# Designing a minibinder against MobC, step by step

The target is the plasmid mobilization relaxosome protein MobC from Hyphomicrobiales, or possibly one domain of it.

Target sequence: MARTTTTTTLRLSADERAALDLAAQAEGLGPSAFARLAVVRAAGGTPTPTRKRRSEIAKAIALVLGELGRVGSNLNQVARRANRGGSVEPAELDAIRSELERMTLSVLSLREAAP

Its site is mostly helical. One stretch runs from Ile61 to Asn83 and another from Leu93 to Leu110, and both present many hydrophobic side chains, interspersed with polar ones such as Asn76 and Arg97. The binder has 71 residues and meets this surface chiefly with its second and third helices.

Starting binder: MTDEEIEERLEQLKAAYRNATDPDERRLVVAAAYSFLSEILRDLPDNTARRLDLAEAVEEWITEAVEEYPS

This is the structural model for those sequences.
């Protein structure tokens, strides 16, 4: 059965890890996300400059960040309970999924309102 | 959907985000990622704890992507 992803393990010196962390922080990324991006770009990806920003996009991003905080907190609580052997209430999952659906629609509305 | 398939789709979303040519493409990837996270939570398997850990990883990436989005 074909797999479309694989895992590669990298061992980094302390200095290399600090440099990775600093570079990732400068991009607003986690270290793993930054490392994968760097590999893709080095292997032949072409960076494309971001040319668009709008006040409407900025407002949508602010709303999404607020909602993400709530979704992240709720998901973390449910995951911690499950990891302790606790049960997961269907209503809690439904609430998280409803929030995600609302956020999806909000983001898609911004696409349709593109300049 | 298996945990392996989730990992694969997450990596595809990450690649699409980094390869996007403008903010509109990145916004579409973020919307797709939200829809994907909702799908992950819809049909939990017997090993619910591991699936929820994976859902958390997806959510964390979405947050990082959105925080980077304006630029």
């Amino acid at each position: 059965m074909a797999r479309t992803t694989t895992t590669t393990t990298l061992r980094l010196s302390a200095d290399e890890r600090a440099a990775l962390d600093l570079a990732a922080q400068a991009e607003g990324l986690g270290p793993s996300a930054f490392a994968r991006l760097a590999v893709v770009r080095a292997a032949g990806g072409t960076p494309t400059p971001t040319r668009k920003r709008r006040s409407e996009i900025a407002k949508a991003i602010a709303l999404v960040l607020g909602e993400l905080g709530r979704v992240g907190s709720n998901l973390n609580q449910v995951a911690r309970r499950a990891n302790r052997g606790g049960s997961v209430e269907p209503a809690e999952l439904d609430a998280i999924r409803s929030e995600l659906e609302r956020m999806t629609l909000s983001v898609l509305s911004l696409r349709e309102a593109a300049p | 959907m298996t945990d392996e398939e989730i990992e694969e789709r997450l990596e595809q979303l990450k690649a699409a985000y980094r390869n996007a040519t403008d903010p509109d493409e990145r916004r579409l990837v973020v919307a797709a990622a939200y829809s994907f996270l909702s799908e992950i939570l819809r049909d939990l398997p017997d090993n619910t704890a591991r699936r929820l850990d994976l859902a958390e990883a997806v959510e964390e990436w979405i947050t990082e992507a959105v925080e980077e989005y304006p630029s």

Every structure and outcome here is computed by a predictive model, and none is measured.

## 1. L37F

What happens when Leu37, in the binder's second helix, becomes aromatic through L37F?

Prediction: A large loss, so the starting design remains the running best. Leu37 rests against the target's Leu100, whereas the phenylalanine variant cannot be placed reliably. The rigid ring may be too bulky for the space.

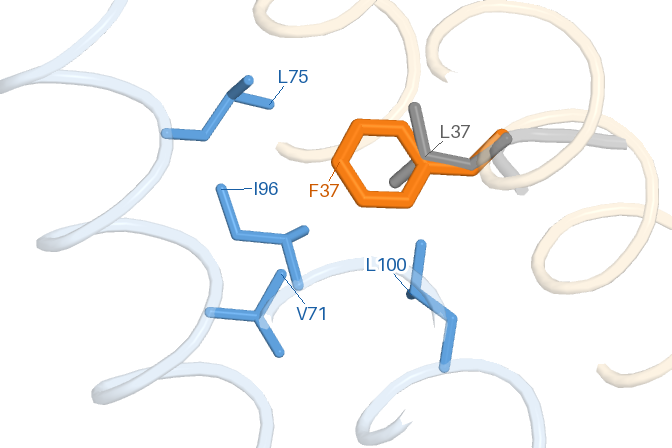
L37F near the target's Val71, Leu75, Ile96 and Leu100, with the old side chain gray, the new one orange and target residues blue. Throughout, dashed lines are the polar contacts of just the one model drawn; some don't hold up in repeat predictions, and the text doesn't count them.

## 2. E11D and E64V

How does the binder respond to E11D in its first helix together with E64V in its third?

Prediction: The pair ranks worse and is dropped. Neither glutamate touches the target consistently, yet the variant's position becomes uncertain. The contacts do not explain this, although aspartate and valine both generally favor helices less than glutamate does.

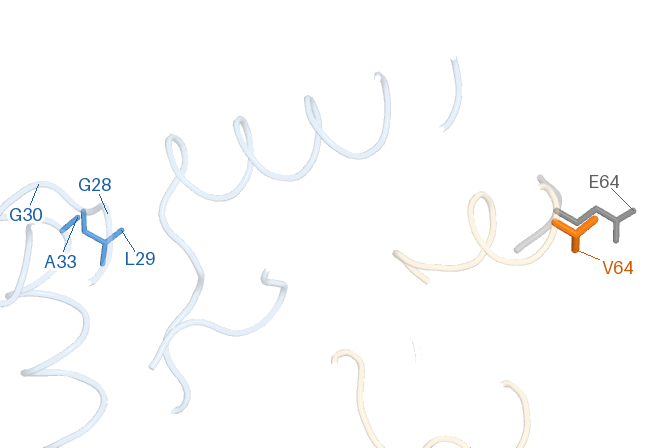
E64V with the target's Gly28, Leu29, Gly30 and Ala33.

## 3. L28W

What does L28W, a much larger side chain in the binder's second helix, bring?

Prediction: No real change, and the swap is left behind. Leu28 only grazes the target's Leu108. Tryptophan lies against that residue and also reaches the target's Phe34, Leu37, Ala38 and Arg41. Covering more surface does not necessarily raise predicted affinity.

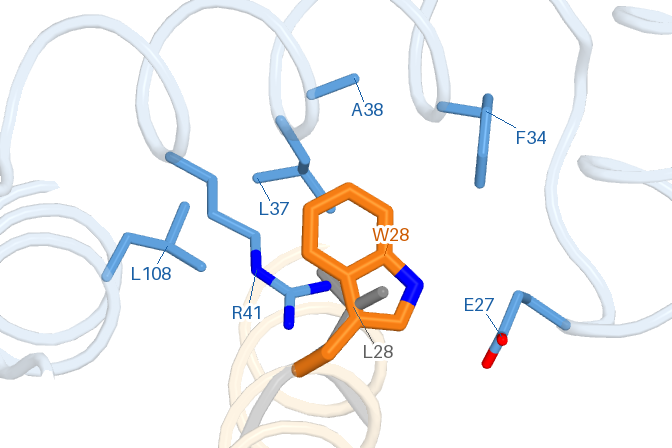
L28W with the target's Glu27, Phe34, Leu37, Ala38, Arg41 and Leu108.

## 4. E67R

Does reversing a charge in the binder's third helix, with E67R, matter?

Prediction: It brings a gain, and this design becomes the running best. Glu67 hardly reaches the target's Leu65, while arginine settles against it. No salt bridge appears, so the benefit may come from arginine's long hydrocarbon stem covering the leucine.

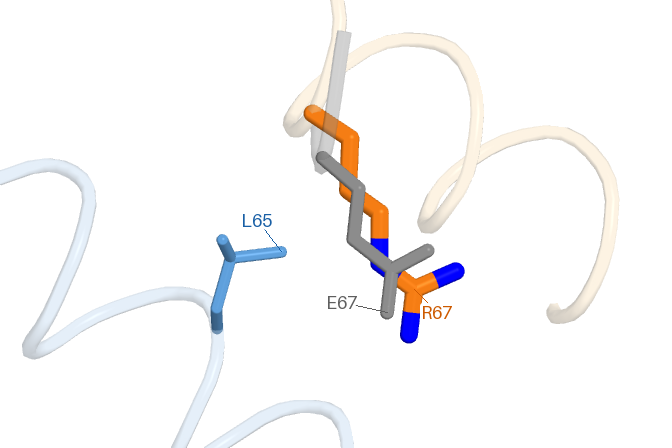
E67R beside the target's Leu65.

## 5. T63I and P70G

What follows from T63I and P70G, both toward the end of the binder's third helix?

Prediction: Predicted affinity is higher, and both swaps join the running best. Thr63 only brushes the target's Leu65 and Leu68, whereas isoleucine sits firmly on Leu68. Position 70 skims the target's Ile61 before and after, and the binder's Glu59 loses contact with the target's Gly72. Replacing a hydroxyl with hydrocarbon beside a leucine makes chemical sense, but neither swap can be credited alone.

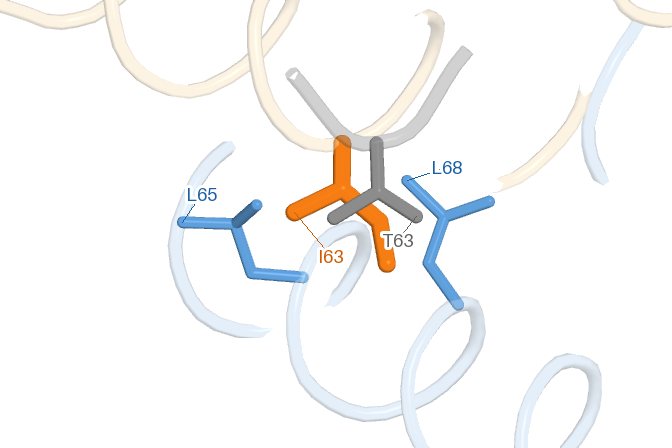
T63I with the target's Leu65 and Leu68.

## 6. R42F

Arg42, in the binder's second helix, lies close to the target's Arg97. How does R42F fare?

Prediction: It ranks worse and is not kept. Phenylalanine still leans on Arg97 and removes the pairing of like charges, so the contacts alone do not account for the loss. Perhaps this spot suits a polar side chain better than a hydrophobic ring.

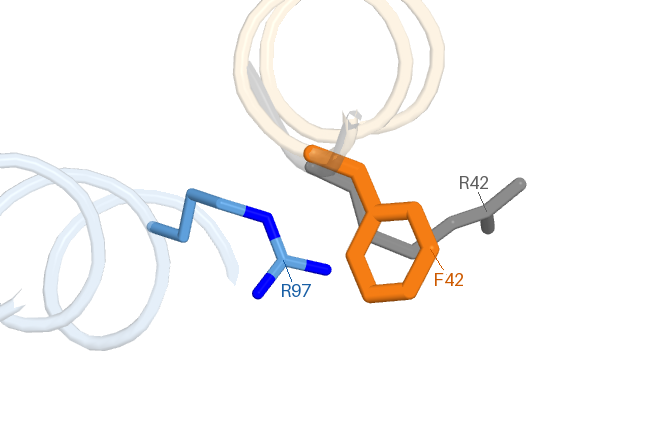
R42F beside the target's Arg97.

## 7. L37H

What about L37H, which puts a smaller, more polar ring than phenylalanine at binder position 37?

Prediction: Predicted affinity is far lower, and leucine stays. Its contact with the target's Leu100 gives way to a complex with no dependable arrangement. Both rings fare badly, which suggests a poor fit for flat, rigid side chains, and burying histidine's polar nitrogens may cost something too.

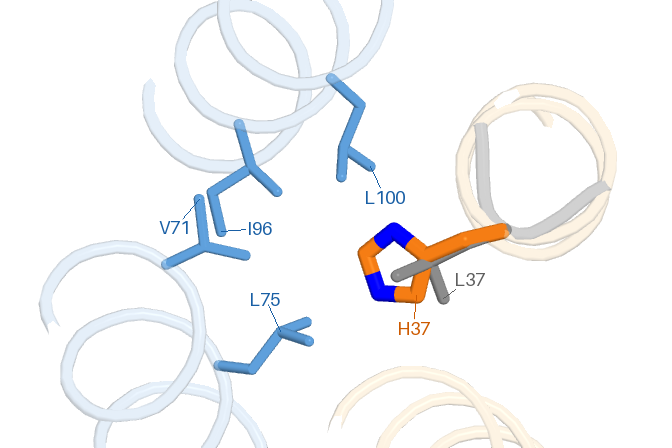
L37H among the target's Val71, Leu75, Ile96 and Leu100.

## 8. P23N

How much does P23N, at the start of the binder's second helix, change?

Prediction: The ranking holds about level, and the running best keeps proline. Pro23 lies against the target's Thr46 and Glu112, while asparagine retains only a faint touch on Glu112. These peripheral contacts appear to contribute little.

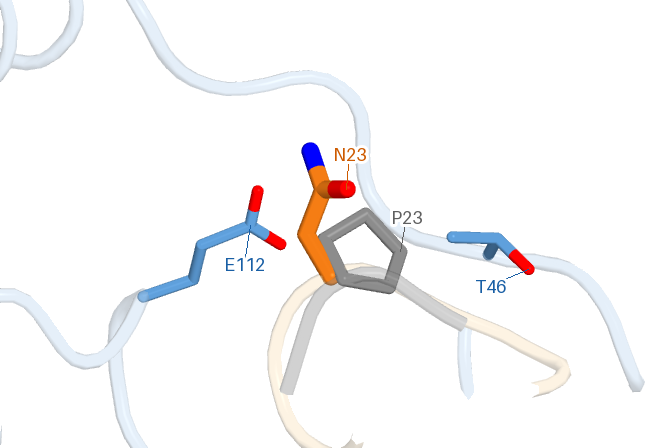
P23N with the target's Thr46 and Glu112.

## 9. D22E

In the binder loop just before that helix, what does D22E do?

Prediction: Essentially nothing, and the swap is set aside. Asp22 just brushes the target's Thr46, and glutamate finds no lasting partner. The charge is preserved, and there is little contact to lose.

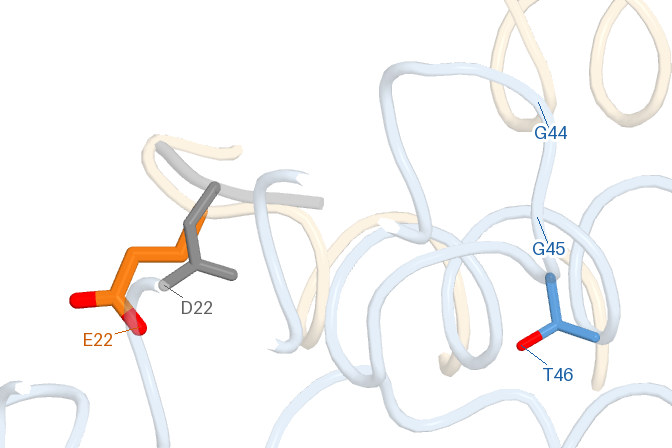
D22E near the target's Gly44, Gly45 and Thr46.

## 10. L41Y and Y69H

Where do L41Y in the binder's second helix and Y69H in its third leave the design?

Prediction: It ranks far worse, and both swaps are discarded. Leu41 nestles among the target's Leu75, Ile96 and Arg97, and Tyr69 covers the target's Ile61. The variant has no trustworthy placement. Tyrosine may crowd position 41, or histidine may cover Ile61 poorly; this step cannot separate the two.

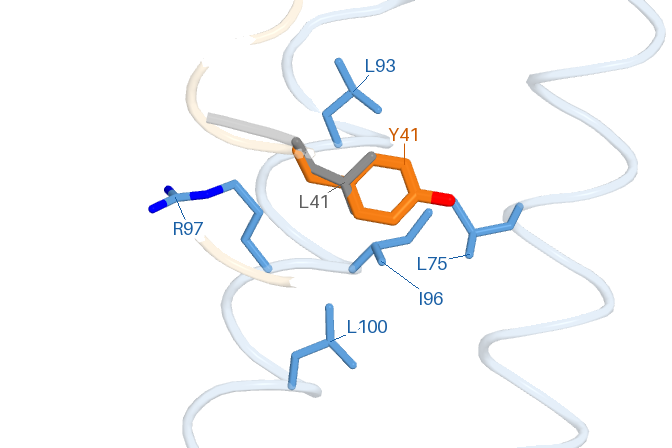
L41Y amid the target's Leu75, Leu93, Ile96, Arg97 and Leu100.

## 11. Y34L

Tyr34 sits in the middle of the binder's second helix. What is the effect of Y34L?

Prediction: A large gain, making this the running best. Tyrosine contacts the target's Leu68, Leu100, Met103, Thr104 and Val107, while leucine keeps only Met103, Thr104 and Val107. Elsewhere, the binder's Ser38 gains a hydrogen bond to the target's Glu101, and the binder's Glu56 loses touch with the target's Ala79.

Why might touching less help? A plausible reading is that an aliphatic side chain lets the helix seat more comfortably, with no bulky ring or hydroxyl to accommodate in a largely nonpolar patch.

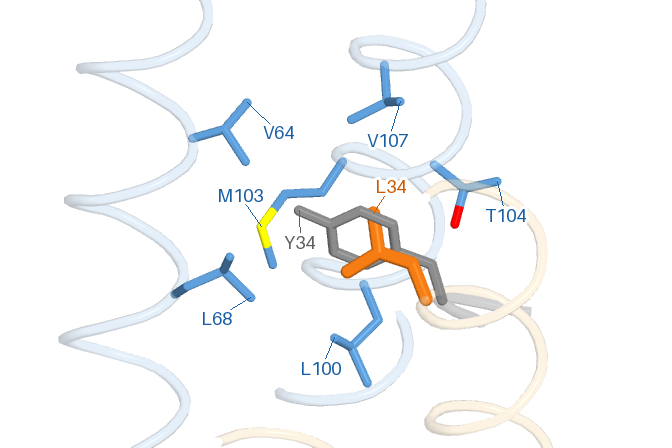
Y34L with the target's Val64, Leu68, Leu100, Met103, Thr104 and Val107.

## 12. L34V and V66D

What comes of L34V at that same position, combined with V66D in the binder's third helix?

Prediction: A large loss, so neither is retained. Leu34 rests on the target's Met103, Thr104 and Val107, and Val66 on the target's Ile61, Leu65 and Leu68. After the swaps, the binder's position is unresolved. A charge in that hydrophobic cluster is probably costly, but valine may also be too short at position 34.

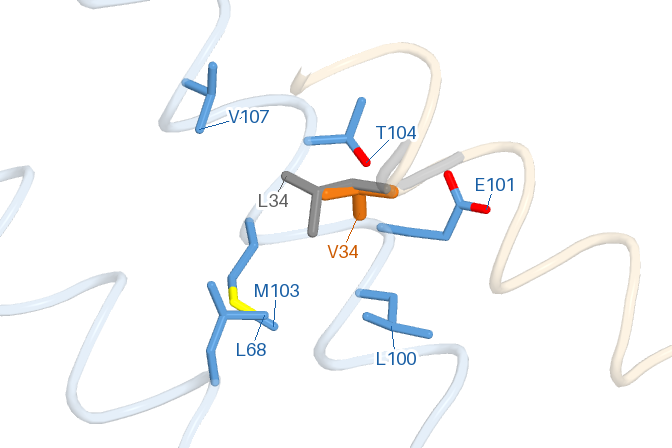
L34V with the target's Leu68, Leu100, Glu101, Met103, Thr104 and Val107.

## 13. Y17F and R42D

How do Y17F in the binder's first helix and R42D, opposite the target's Arg97, perform together?

Prediction: They rank about the same as the running best and are not adopted. Position 17 has no stable target contact either way. Asp42 stays against Arg97 and replaces the like-charge pairing with a salt bridge, while the binder's Val66 loses the target's Ile61. The bridge may be worth little in water, or other changes may offset it.

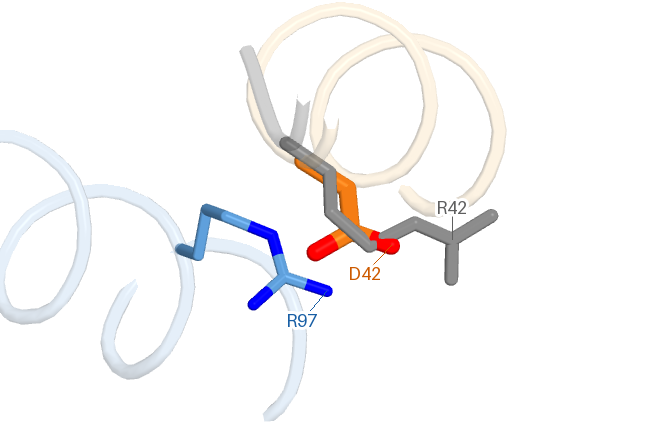
R42D beside the target's Arg97.

## 14. E56Q

What if E56Q removes a charge midway along the binder's third helix?

Prediction: Predicted affinity hardly moves, and glutamate stays. Glu56 touches the target's Leu75 and hydrogen-bonds to its Asn76, whereas glutamine keeps only Leu75. The binder's Glu59 picks up the target's Val71 and Leu75 as the binder's Ala55 lets go of Leu75. The hydrogen bond seems dispensable, or the rearranged packing compensates.

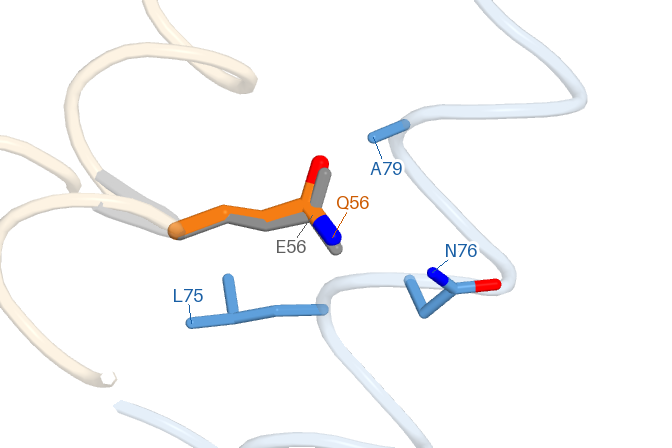
E56Q with the target's Leu75, Asn76 and Ala79.

## 15. L41M

How does the flexible methionine of L41M compare with leucine in the binder's second helix?

Prediction: The two are about even, so Leu41 remains. Methionine keeps the target's Ile96 and Arg97 but gives up Leu75. The binder's Glu56 regains the target's Ala79, and its Ser38 loses a hydrogen bond to Arg97. A nonpolar chain of similar size seems adequate here.

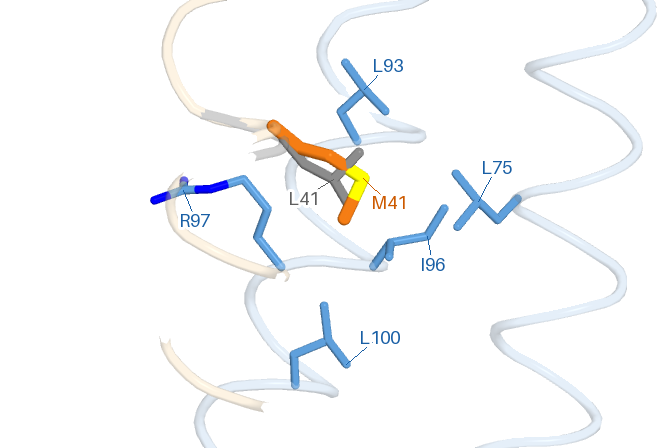
L41M among the target's Leu75, Leu93, Ile96, Arg97 and Leu100.

## 16. L34M

And what does methionine do at binder position 34, through L34M?

Prediction: Neither a gain nor a loss, and the running best keeps leucine. Methionine preserves the contacts with the target's Met103, Thr104 and Val107 and adds Leu68. Tyrosine reaches Leu68 too, so aliphatic character appears to matter more than that extra reach.

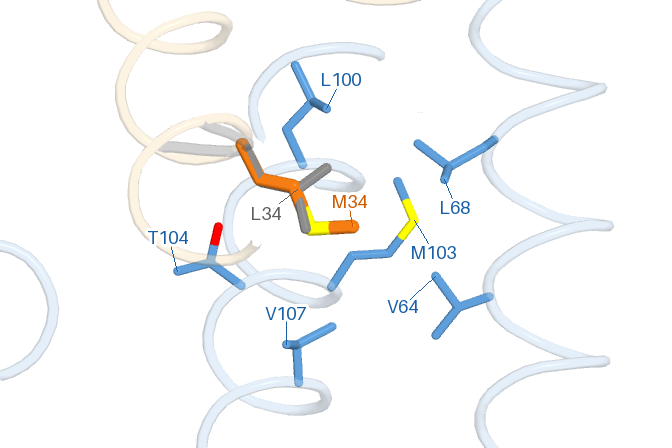
L34M with the target's Val64, Leu68, Leu100, Met103, Thr104 and Val107.

## 17. L37V

What happens when L37V shortens the side chain at binder position 37?

Prediction: The design ranks worse, and the swap is rejected. Valine still meets the target's Leu100, as leucine does, but it may fill the space less fully and is less at home in a helix. Taken with the larger losses for the rings, this suggests a preference for leucine's size and shape.

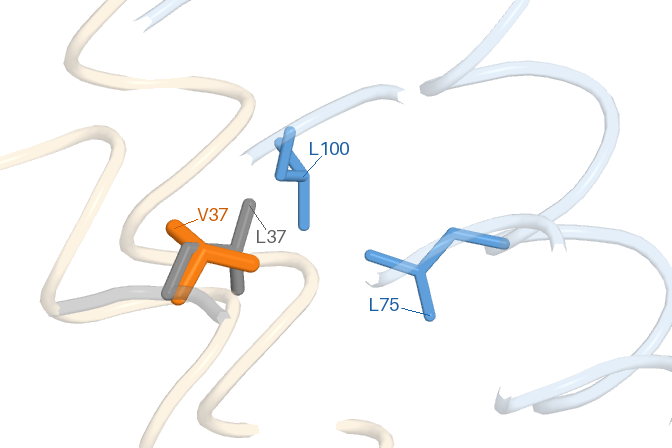
L37V with the target's Leu75 and Leu100.

## 18. D53E

Does lengthening an acidic side chain in the binder's third helix, with D53E, make a difference?

Prediction: No appreciable one, and aspartate stays. Asp53 hydrogen-bonds to the target's Asn83, while glutamate makes no persistent contact. That bond, near one end of the interface, apparently adds little.

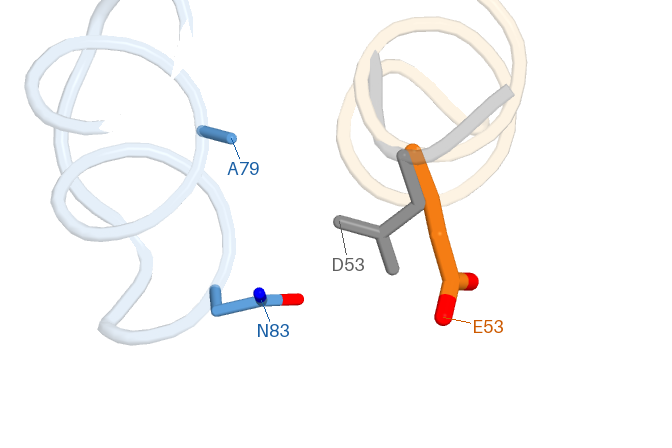
D53E near the target's Ala79 and Asn83.

## What this target wants from a binder

The best design overall comes from step 11 and carries Y34L, T63I, E67R and P70G. It ranks far better than the start, and its interface is predicted with confidence.

Final binder: MTDEEIEERLEQLKAAYRNATDPDERRLVVAAALSFLSEILRDLPDNTARRLDLAEAVEEWIIEAVREYGS

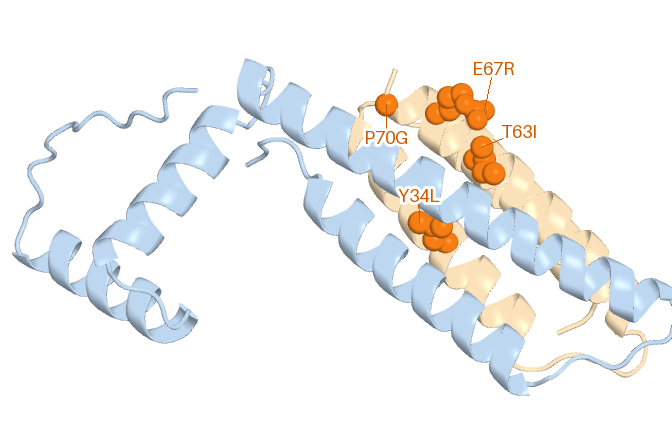
The whole final complex, with the target pale blue, the binder pale orange and side chains that differ from the start as orange spheres.

The predictions favor medium-sized aliphatic side chains along the binder's second helix. Position 34 takes leucine or methionine against the target's Met103, Thr104 and Val107. Position 37 prefers leucine against the target's Leu100, and position 41 accepts leucine or methionine against its Ile96 and Arg97.

In the third helix, they favor nonpolar cover for the target's Ile61, Leu65 and Leu68. The binder's Ile63, Val66 and Tyr69 supply it, though none is tested alone, and arginine ranks above glutamate at position 67. The polar contacts tested seem more negotiable: losing the hydrogen bond to the target's Asn76 or Asn83 changes little, and a design with a salt bridge to its Arg97 brings no predicted gain.

The predictions argue against tyrosine at binder position 34, rings or valine at 37, and phenylalanine at 42. Tyrosine at 41 and aspartate at 66 are also suspect, though each appears only alongside another swap. Overall, the modelled interface rewards a well-fitting hydrophobic side chain more than a larger one.